Nanobody edits against a glutamyl-tRNA reductase dimerisation domain-containing protein

The target is a tetrapyrrole biosynthesis glutamyl-tRNA reductase dimerisation domain-containing protein from Haloferacaceae.

Target sequence, possibly a single domain: MTDLSPDVHAVLTQLLDEAREHVRAGDSETAYELVETGETVTKNKVPAGELKARLLHGWAELPSLVEHDPAVATEYLQSMQRLLDEQSG

Starting nanobody, numbered sequentially along the chain: QVKLEESGGGSVQTGGSLRLTCAASGRIFSLLNVGWFRQAPGKEREFVSGINGNGGILGYADSVKGRFTISRDNAKNTVDLQMNSLKPEDTAIYYCAATALQRTTLAESDLDYWGQGTQVTVSS

All structures and outcomes here are predicted by a model, and none is measured.

Step 1. Problem: The binder receives I28→W and L31→Y in CDR1 and A100→G in CDR3. I28 packs against target L34 and T37, while L31 grazes target Q14 and L34, and A100 grazes target V11 and T37. How does the variant compare with the start? Solution: It is less likely to bind, by the model, and has no reliable pose. The rings may crowd the target, or glycine may loosen the loop. The start remains the working design, which changes only when a variant beats it.

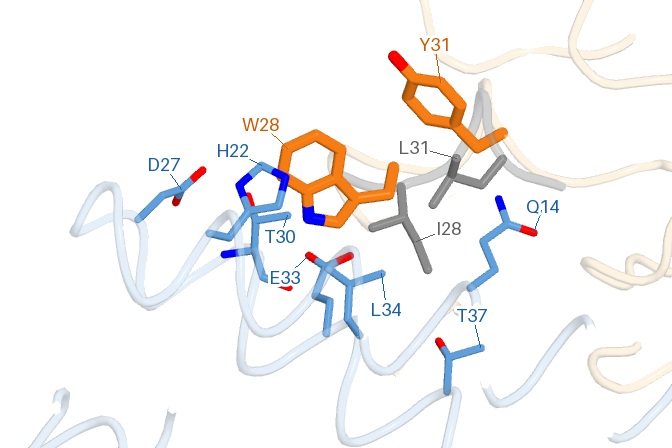
I28→W and L31→Y laid onto the earlier pose near target Q14, L34 and T37, with old side chains gray, new ones orange and target residues blue. Dashes in these pictures mark polar contacts in a single prediction; only those that persist from model to model count as bonds in the text.

Step 2. Problem: The binder's N33, in CDR1, has no lasting contact with the target. What does N33→Q do? Solution: The model finds binding more likely, and Q33 joins the working design. The longer amide makes no steady contact either, so the contacts do not explain the gain.

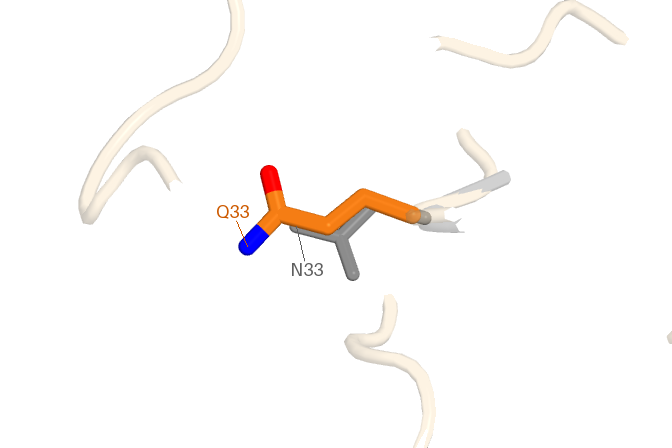
N33→Q, with no target residue close enough to draw.

Step 3. Problem: The binder's R27 lies against target E29, T30 and E33, with a backbone hydrogen bond to E33. Its L101 packs on target V8, V11 and K45. Its D112 rests on target T40, hydrogen-bonds to N44 and forms a salt bridge with K45. What follows from R27→G, L101→Q and D112→T? Solution: Binding becomes far less likely, by the model, which cannot place the nanobody with confidence. Packing, hydrophobic character and a charge pair are altered together, so any of them could matter.

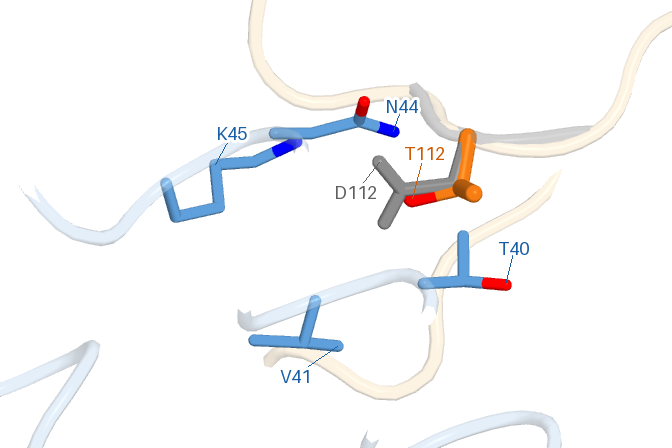
D112→T laid onto the earlier pose beside target T40, N44 and K45.

Step 4. Problem: The binder's D112 still meets target T40, N44 and K45. How does D112→L fare alone? Solution: By the model, this variant is less likely to bind. Leucine packs on target T40 and N44 but cannot keep aspartate's hydrogen bond or salt bridge. Binder D110 trades its backbone hydrogen bond to target K45 for a salt bridge. In this setting, the new contacts apparently fail to repay the old.

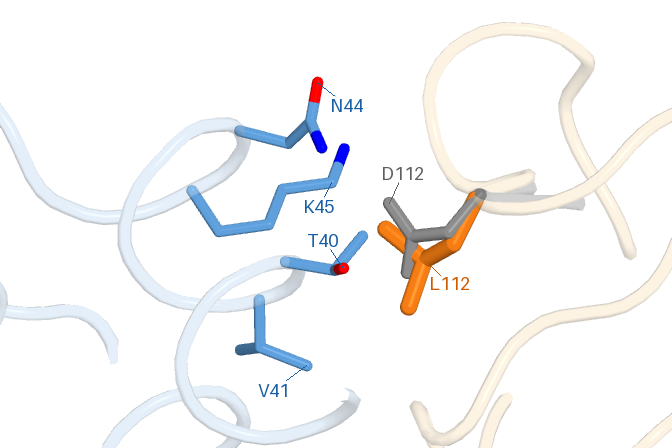
D112→L beside target T40, N44 and K45.

Step 5. Problem: The binder edits are G26→H, I28→R and A100→D. G26 brushes target E33, I28 packs on target L34 and T37, and A100 lightly touches target V11, T37 and V41. What is the effect? Solution: The model rates binding far less likely and settles on no pose. Charges at 28 and 100 would face largely nonpolar surface, a plausible cost, though the histidine may contribute.

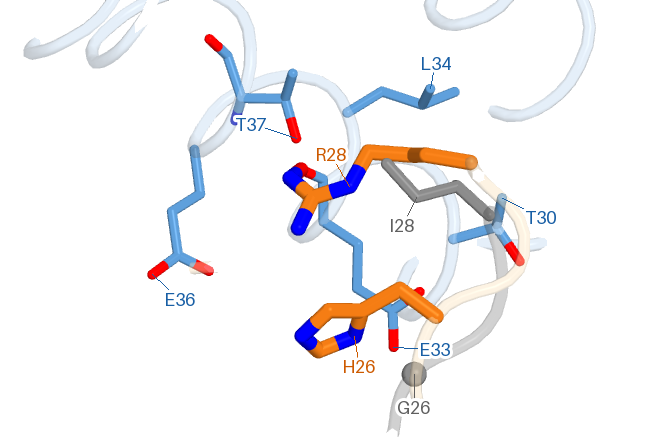
I28→R and G26→H near target E33, L34 and T37.

Step 6. Problem: The binder's R27 covers target E29, T30 and E33, its L31 skims target Q14 and L34, and its S109, in CDR3, skims target K45. What happens with R27→P, L31→I and S109→K? Solution: The variant is far less likely to bind, by the model, and its placement is uncertain. Proline lacks a backbone NH and restricts the loop, while the new lysine might repel target K45.

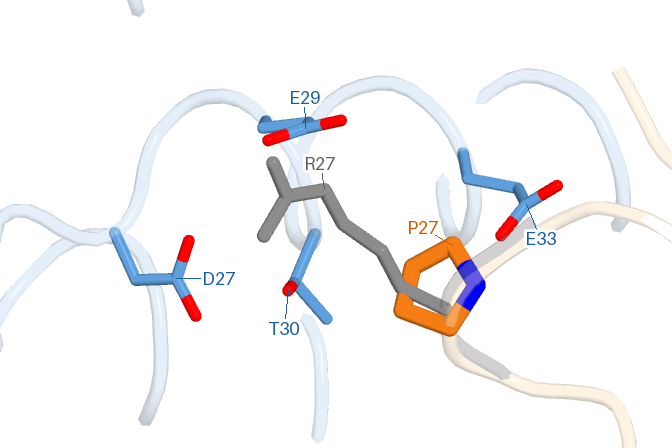
R27→P near target E29, T30 and E33.

Step 7. Problem: The binder takes R27→K, I28→V and A100→I. R27 meets target E29, T30 and E33, I28 meets target L34 and T37, and A100 just reaches target V11, T37 and V41. Where does this leave the design? Solution: It is less likely to bind, by the model. K27 keeps arginine's contacts and adds a salt bridge to target E29, and I100 packs on target V11 and L15. The shorter V28 holds target L34 but loses T37. That loss or crowding at 100 may outweigh the additions.

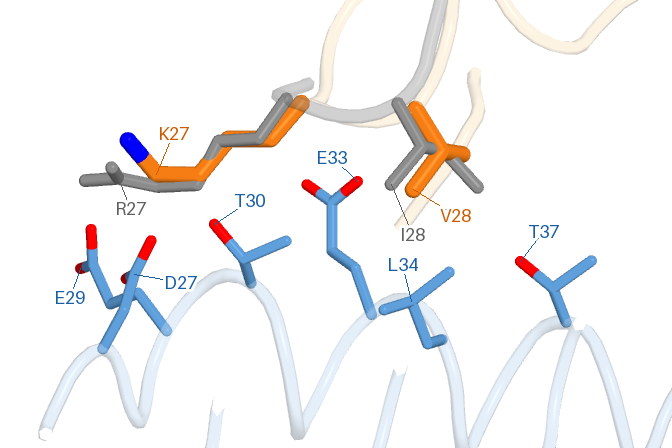
R27→K and I28→V near target E29, E33, L34 and T37.

Step 8. Problem: The binder's L32, in CDR1, has no steady target contact, its D112 engages target T40, N44 and K45, and its Y113 hydrogen-bonds to target T37. What do L32→F, D112→L and Y113→W do together? Solution: The model makes this variant far more likely to bind, and all three edits enter the working design. F32 packs on target T37, W113 on T37 and T40, and L112 on T40 and N44. Binder I28 shifts from target T37 to E33, binder L101 loses target V8, and the backbone hydrogen bond of framework Q1 moves from target E33 to E36. The rings probably bury the threonines' methyl groups well. Since L112 alone was a setback, the gain seems to need one or both aromatic edits.

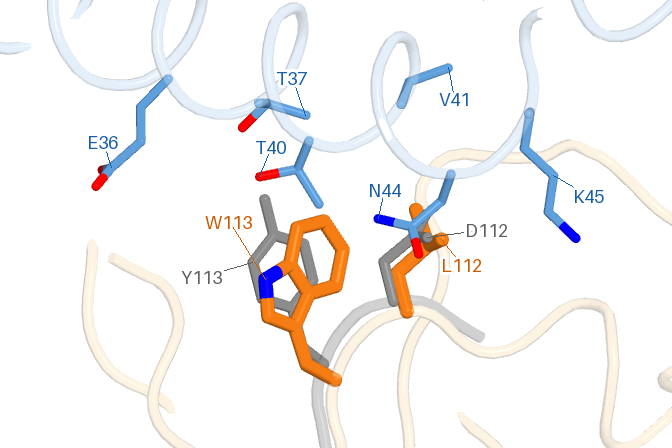
D112→L and Y113→W near target T37, T40, N44 and K45.

Step 9. Problem: The binder's L112 now packs on target T40 and N44. What does L112→V do? Solution: Binding is far less likely, by the model. Valine only grazes target T40, N44 and K45, although binder L101 regains target V8. Being hydrophobic is not enough here: the shorter, beta-branched side chain probably lacks the necessary reach.

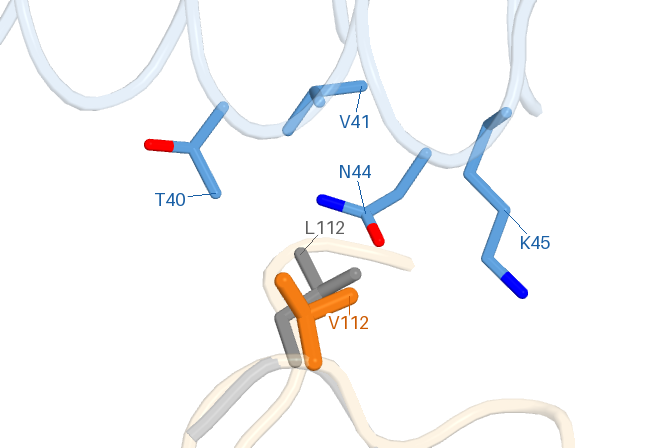
L112→V beside target T40, N44 and K45.

Step 10. Problem: In the binder's CDR3, R103 forms a salt bridge with target D7, while L106 and L111 have no steady target contact. What comes of R103→G, L106→F and L111→I? Solution: The variant is more likely to bind, by the model, and becomes the working design. None of the new residues touches the target steadily, but binder L101 regains packing on target V8 and binder D110 gains a salt bridge with target K45. The loop may settle differently, though no single edit can be credited. The bridge to D7 appears dispensable.

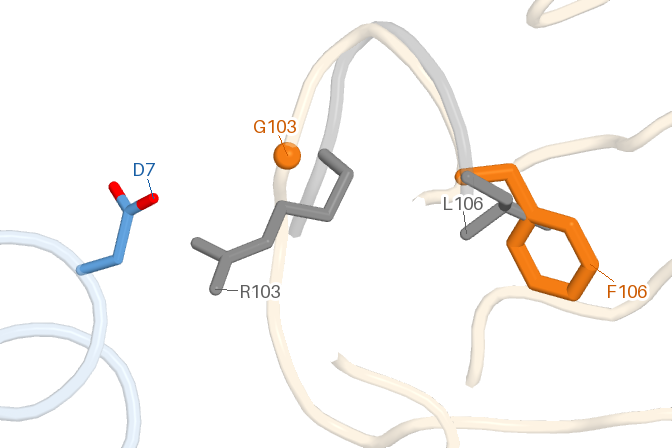
R103→G and L106→F, with target D7.

Step 11. Problem: The binder's T104 has no steady target contact, its L112 packs on target T40 and N44, and its W113 on target T37 and T40. How do T104→A, L112→D and W113→Y fare? Solution: By the model, the result is far less likely to bind. D112 recovers its polar bonds to target N44 and K45, Y113 packs on and hydrogen-bonds to target T40, and A104 stays clear. Binder S109 loses its backbone hydrogen bond to target K45, and binder D110 swaps its salt bridge there for a backbone bond. The restored polar contacts probably cannot replace the leucine and tryptophan packing.

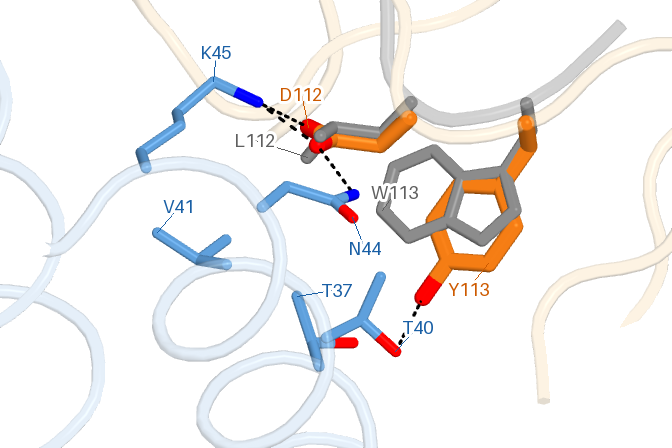
L112→D and W113→Y near target T37, T40, N44 and K45.

Step 12. Problem: The binder's I28 packs on target E33 and L34, its A100 brushes target V11, T37 and V41, and its S109 makes a backbone hydrogen bond to target K45. What is the effect of I28→L, A100→Q and S109→Y? Solution: The model judges binding far less likely and offers no trustworthy pose. Glutamine and tyrosine may be too large for their sites, and leucine's different branching could also matter.

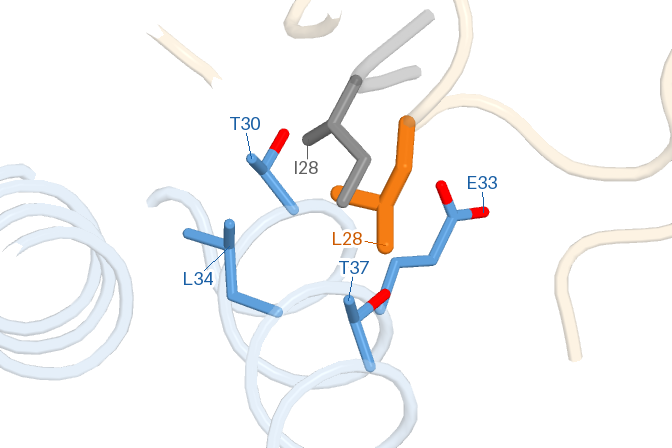
I28→L near target E33, L34 and T37.

Step 13. Problem: The binder edits are L31→V, A100→P and L112→F. L31 grazes target Q14, L15 and L34, A100 grazes target V11, T37 and V41, and L112 packs on target T40 and N44. What results? Solution: This combination is far less likely to bind, by the model, with no dependable placement. Proline may distort CDR3, or a rigid ring may fit poorly in leucine's place.

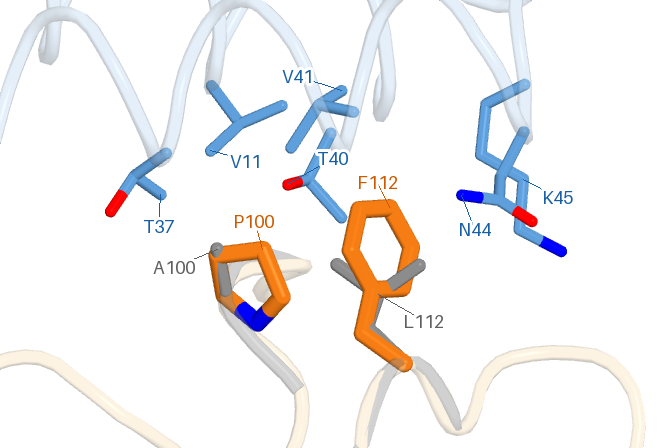
L112→F and A100→P laid onto the earlier pose near target V11, T37, T40 and N44.

Step 14. Problem: The binder's I28 rests on target E33 and L34, its D110 pairs with target K45, and its L112 rests on target T40 and N44. What do I28→N, D110→W and L112→W bring? Solution: Binding is far less likely, by the model, and the pose is unresolved. Asparagine offers less nonpolar surface to target L34, and the tryptophans may crowd the area around target N44 and K45.

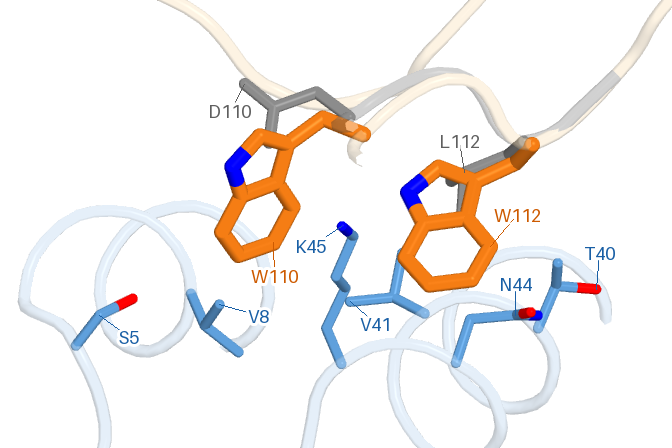
L112→W and D110→W laid onto the earlier pose near target T40, N44 and K45.

Step 15. Problem: The binder's G26 skims target E33, while its S109 and D110 hold target K45 by a backbone hydrogen bond and a salt bridge. How do G26→D, S109→A and D110→F compare? Solution: The model finds them far less likely to support binding and yields no firm pose. Aspartate may be repelled by target E33 or strain a turn suited to glycine, and phenylalanine cannot form the salt bridge.

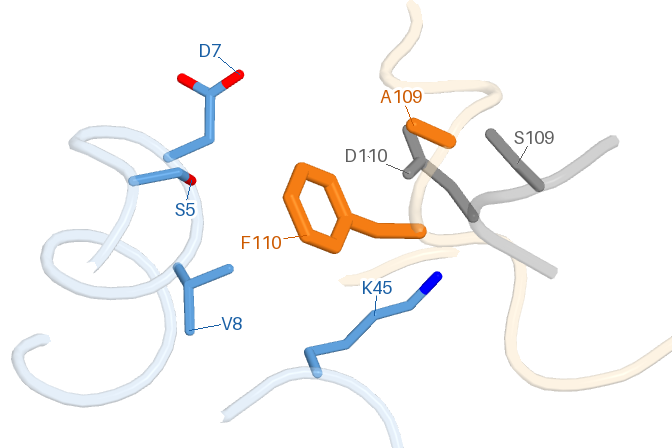
D110→F and S109→A near target V8 and K45.

Step 16. Problem: The binder takes R27→S, F32→D and S109→N. R27 spans target E29, T30 and E33, F32 packs on target T37, and S109 has its backbone bond to target K45. What happens? Solution: By the model, the variant is far less likely to bind, and its position is unclear. CDR1 gives up large packing side chains and turns more negative opposite an acidic helix, a likely but unisolated cause.

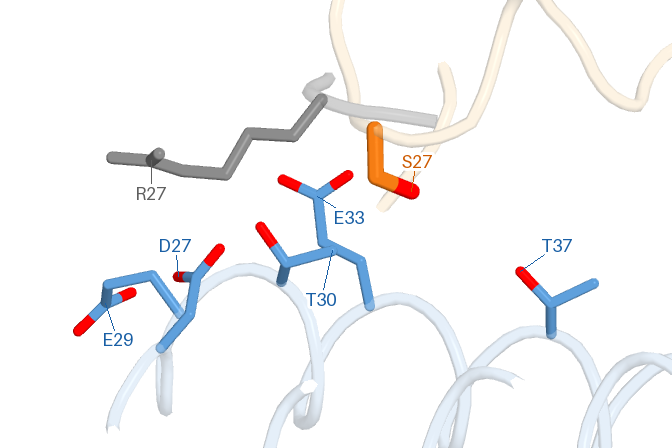
R27→S laid onto the earlier pose near target E29, T30 and E33.

Step 17. Problem: The binder's L101 packs on target V8, V11 and K45, its S109 bonds to target K45, and its L112 packs on target T40 and N44. What follows L101→G, S109→V and L112→Y? Solution: The chance of binding falls sharply, by the model, and no convincing pose emerges. Glycine leaves nothing to cover the target's valines, and the other edits may add poor fits.

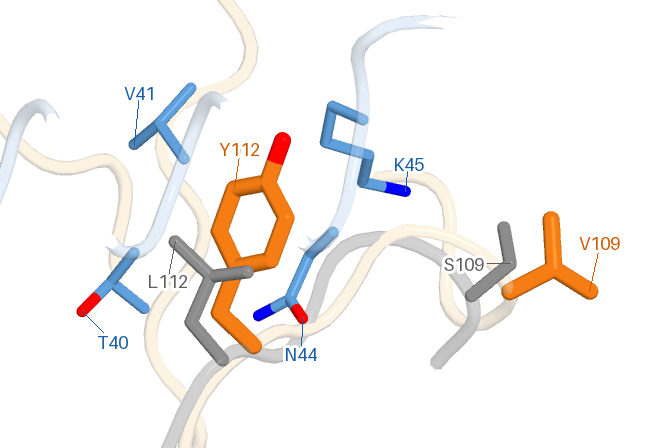
L112→Y and S109→V near target T40, N44 and K45.

Step 18. Problem: The binder's A107, in CDR3, makes no lasting target contact. What does A107→P do? Solution: The variant is about as likely to bind, by the model, so the working design keeps alanine. Proline also stays off the target. Binder D110 loses its salt bridge to target K45, suggesting that this bridge is not essential.

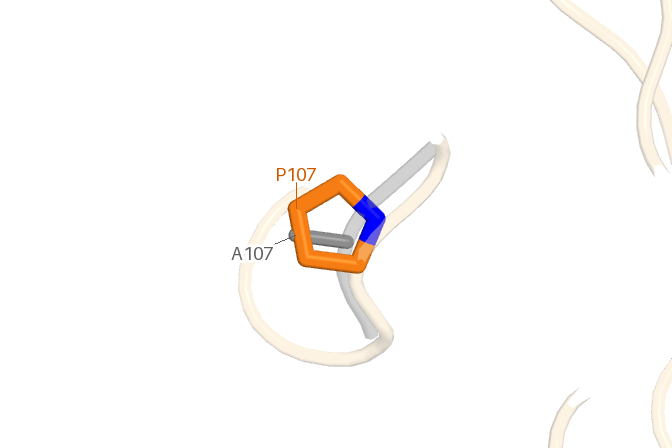
A107→P, with no target residue close enough to draw.

Step 19. Problem: The binder's R27 meets target E29, T30 and E33, its L101 meets target V8, V11 and K45, and its L112 meets target T40 and N44. How do R27→H, L101→W and L112→M fare? Solution: The model considers binding far less likely and cannot fix the nanobody's position. Histidine is shorter and usually uncharged, tryptophan much bulkier and methionine more flexible, so the cause cannot be singled out.

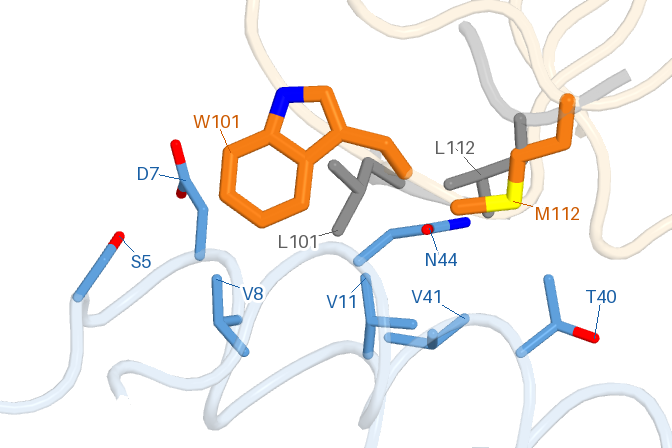
L101→W and L112→M near target V8, V11, T40 and N44.

The best design overall comes from step 10 and carries L32→F, N33→Q, R103→G, L106→F, L111→I, D112→L and Y113→W. By the model, it is far more likely to bind than the start, and its predicted interface is confident.

Final sequence: QVKLEESGGGSVQTGGSLRLTCAASGRIFSLFQVGWFRQAPGKEREFVSGINGNGGILGYADSVKGRFTISRDNAKNTVDLQMNSLKPEDTAIYYCAATALQGTTFAESDILWWGQGTQVTVSS

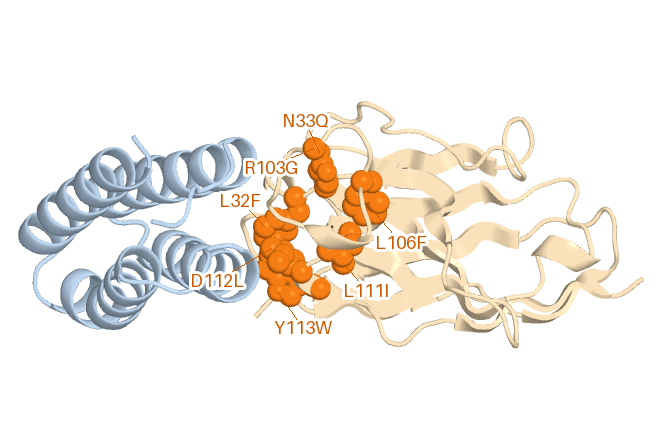
The whole final complex, with the target pale blue, the binder pale orange and side chains that differ from the start as orange spheres.

The predictions favor a binder that covers the target's helical T37, T40 and N44 with aromatics at 32 and 113 and leucine at 112. These work as a set: leucine does not help without the rings, and valine is a poor substitute for it. In CDR1, the favored design keeps a long, positive side chain at 27 along target E29, T30 and E33, and isoleucine at 28 against target E33 and L34. In CDR3, it keeps leucine at 101 over target V8 and V11, with S109 and D110 beside target K45. Binder Q1 adds a backbone hydrogen bond to target E36, and Q33 helps without a steady contact.

The predictions argue against trading this packing for polar bonds, and salt bridges alone are a poor guide. Variants that replace binder G26, I28, L31, A100, L101 or S109, or put a ring at 110 or 112, all fare worse, although those edits always come in groups and their individual costs remain uncertain.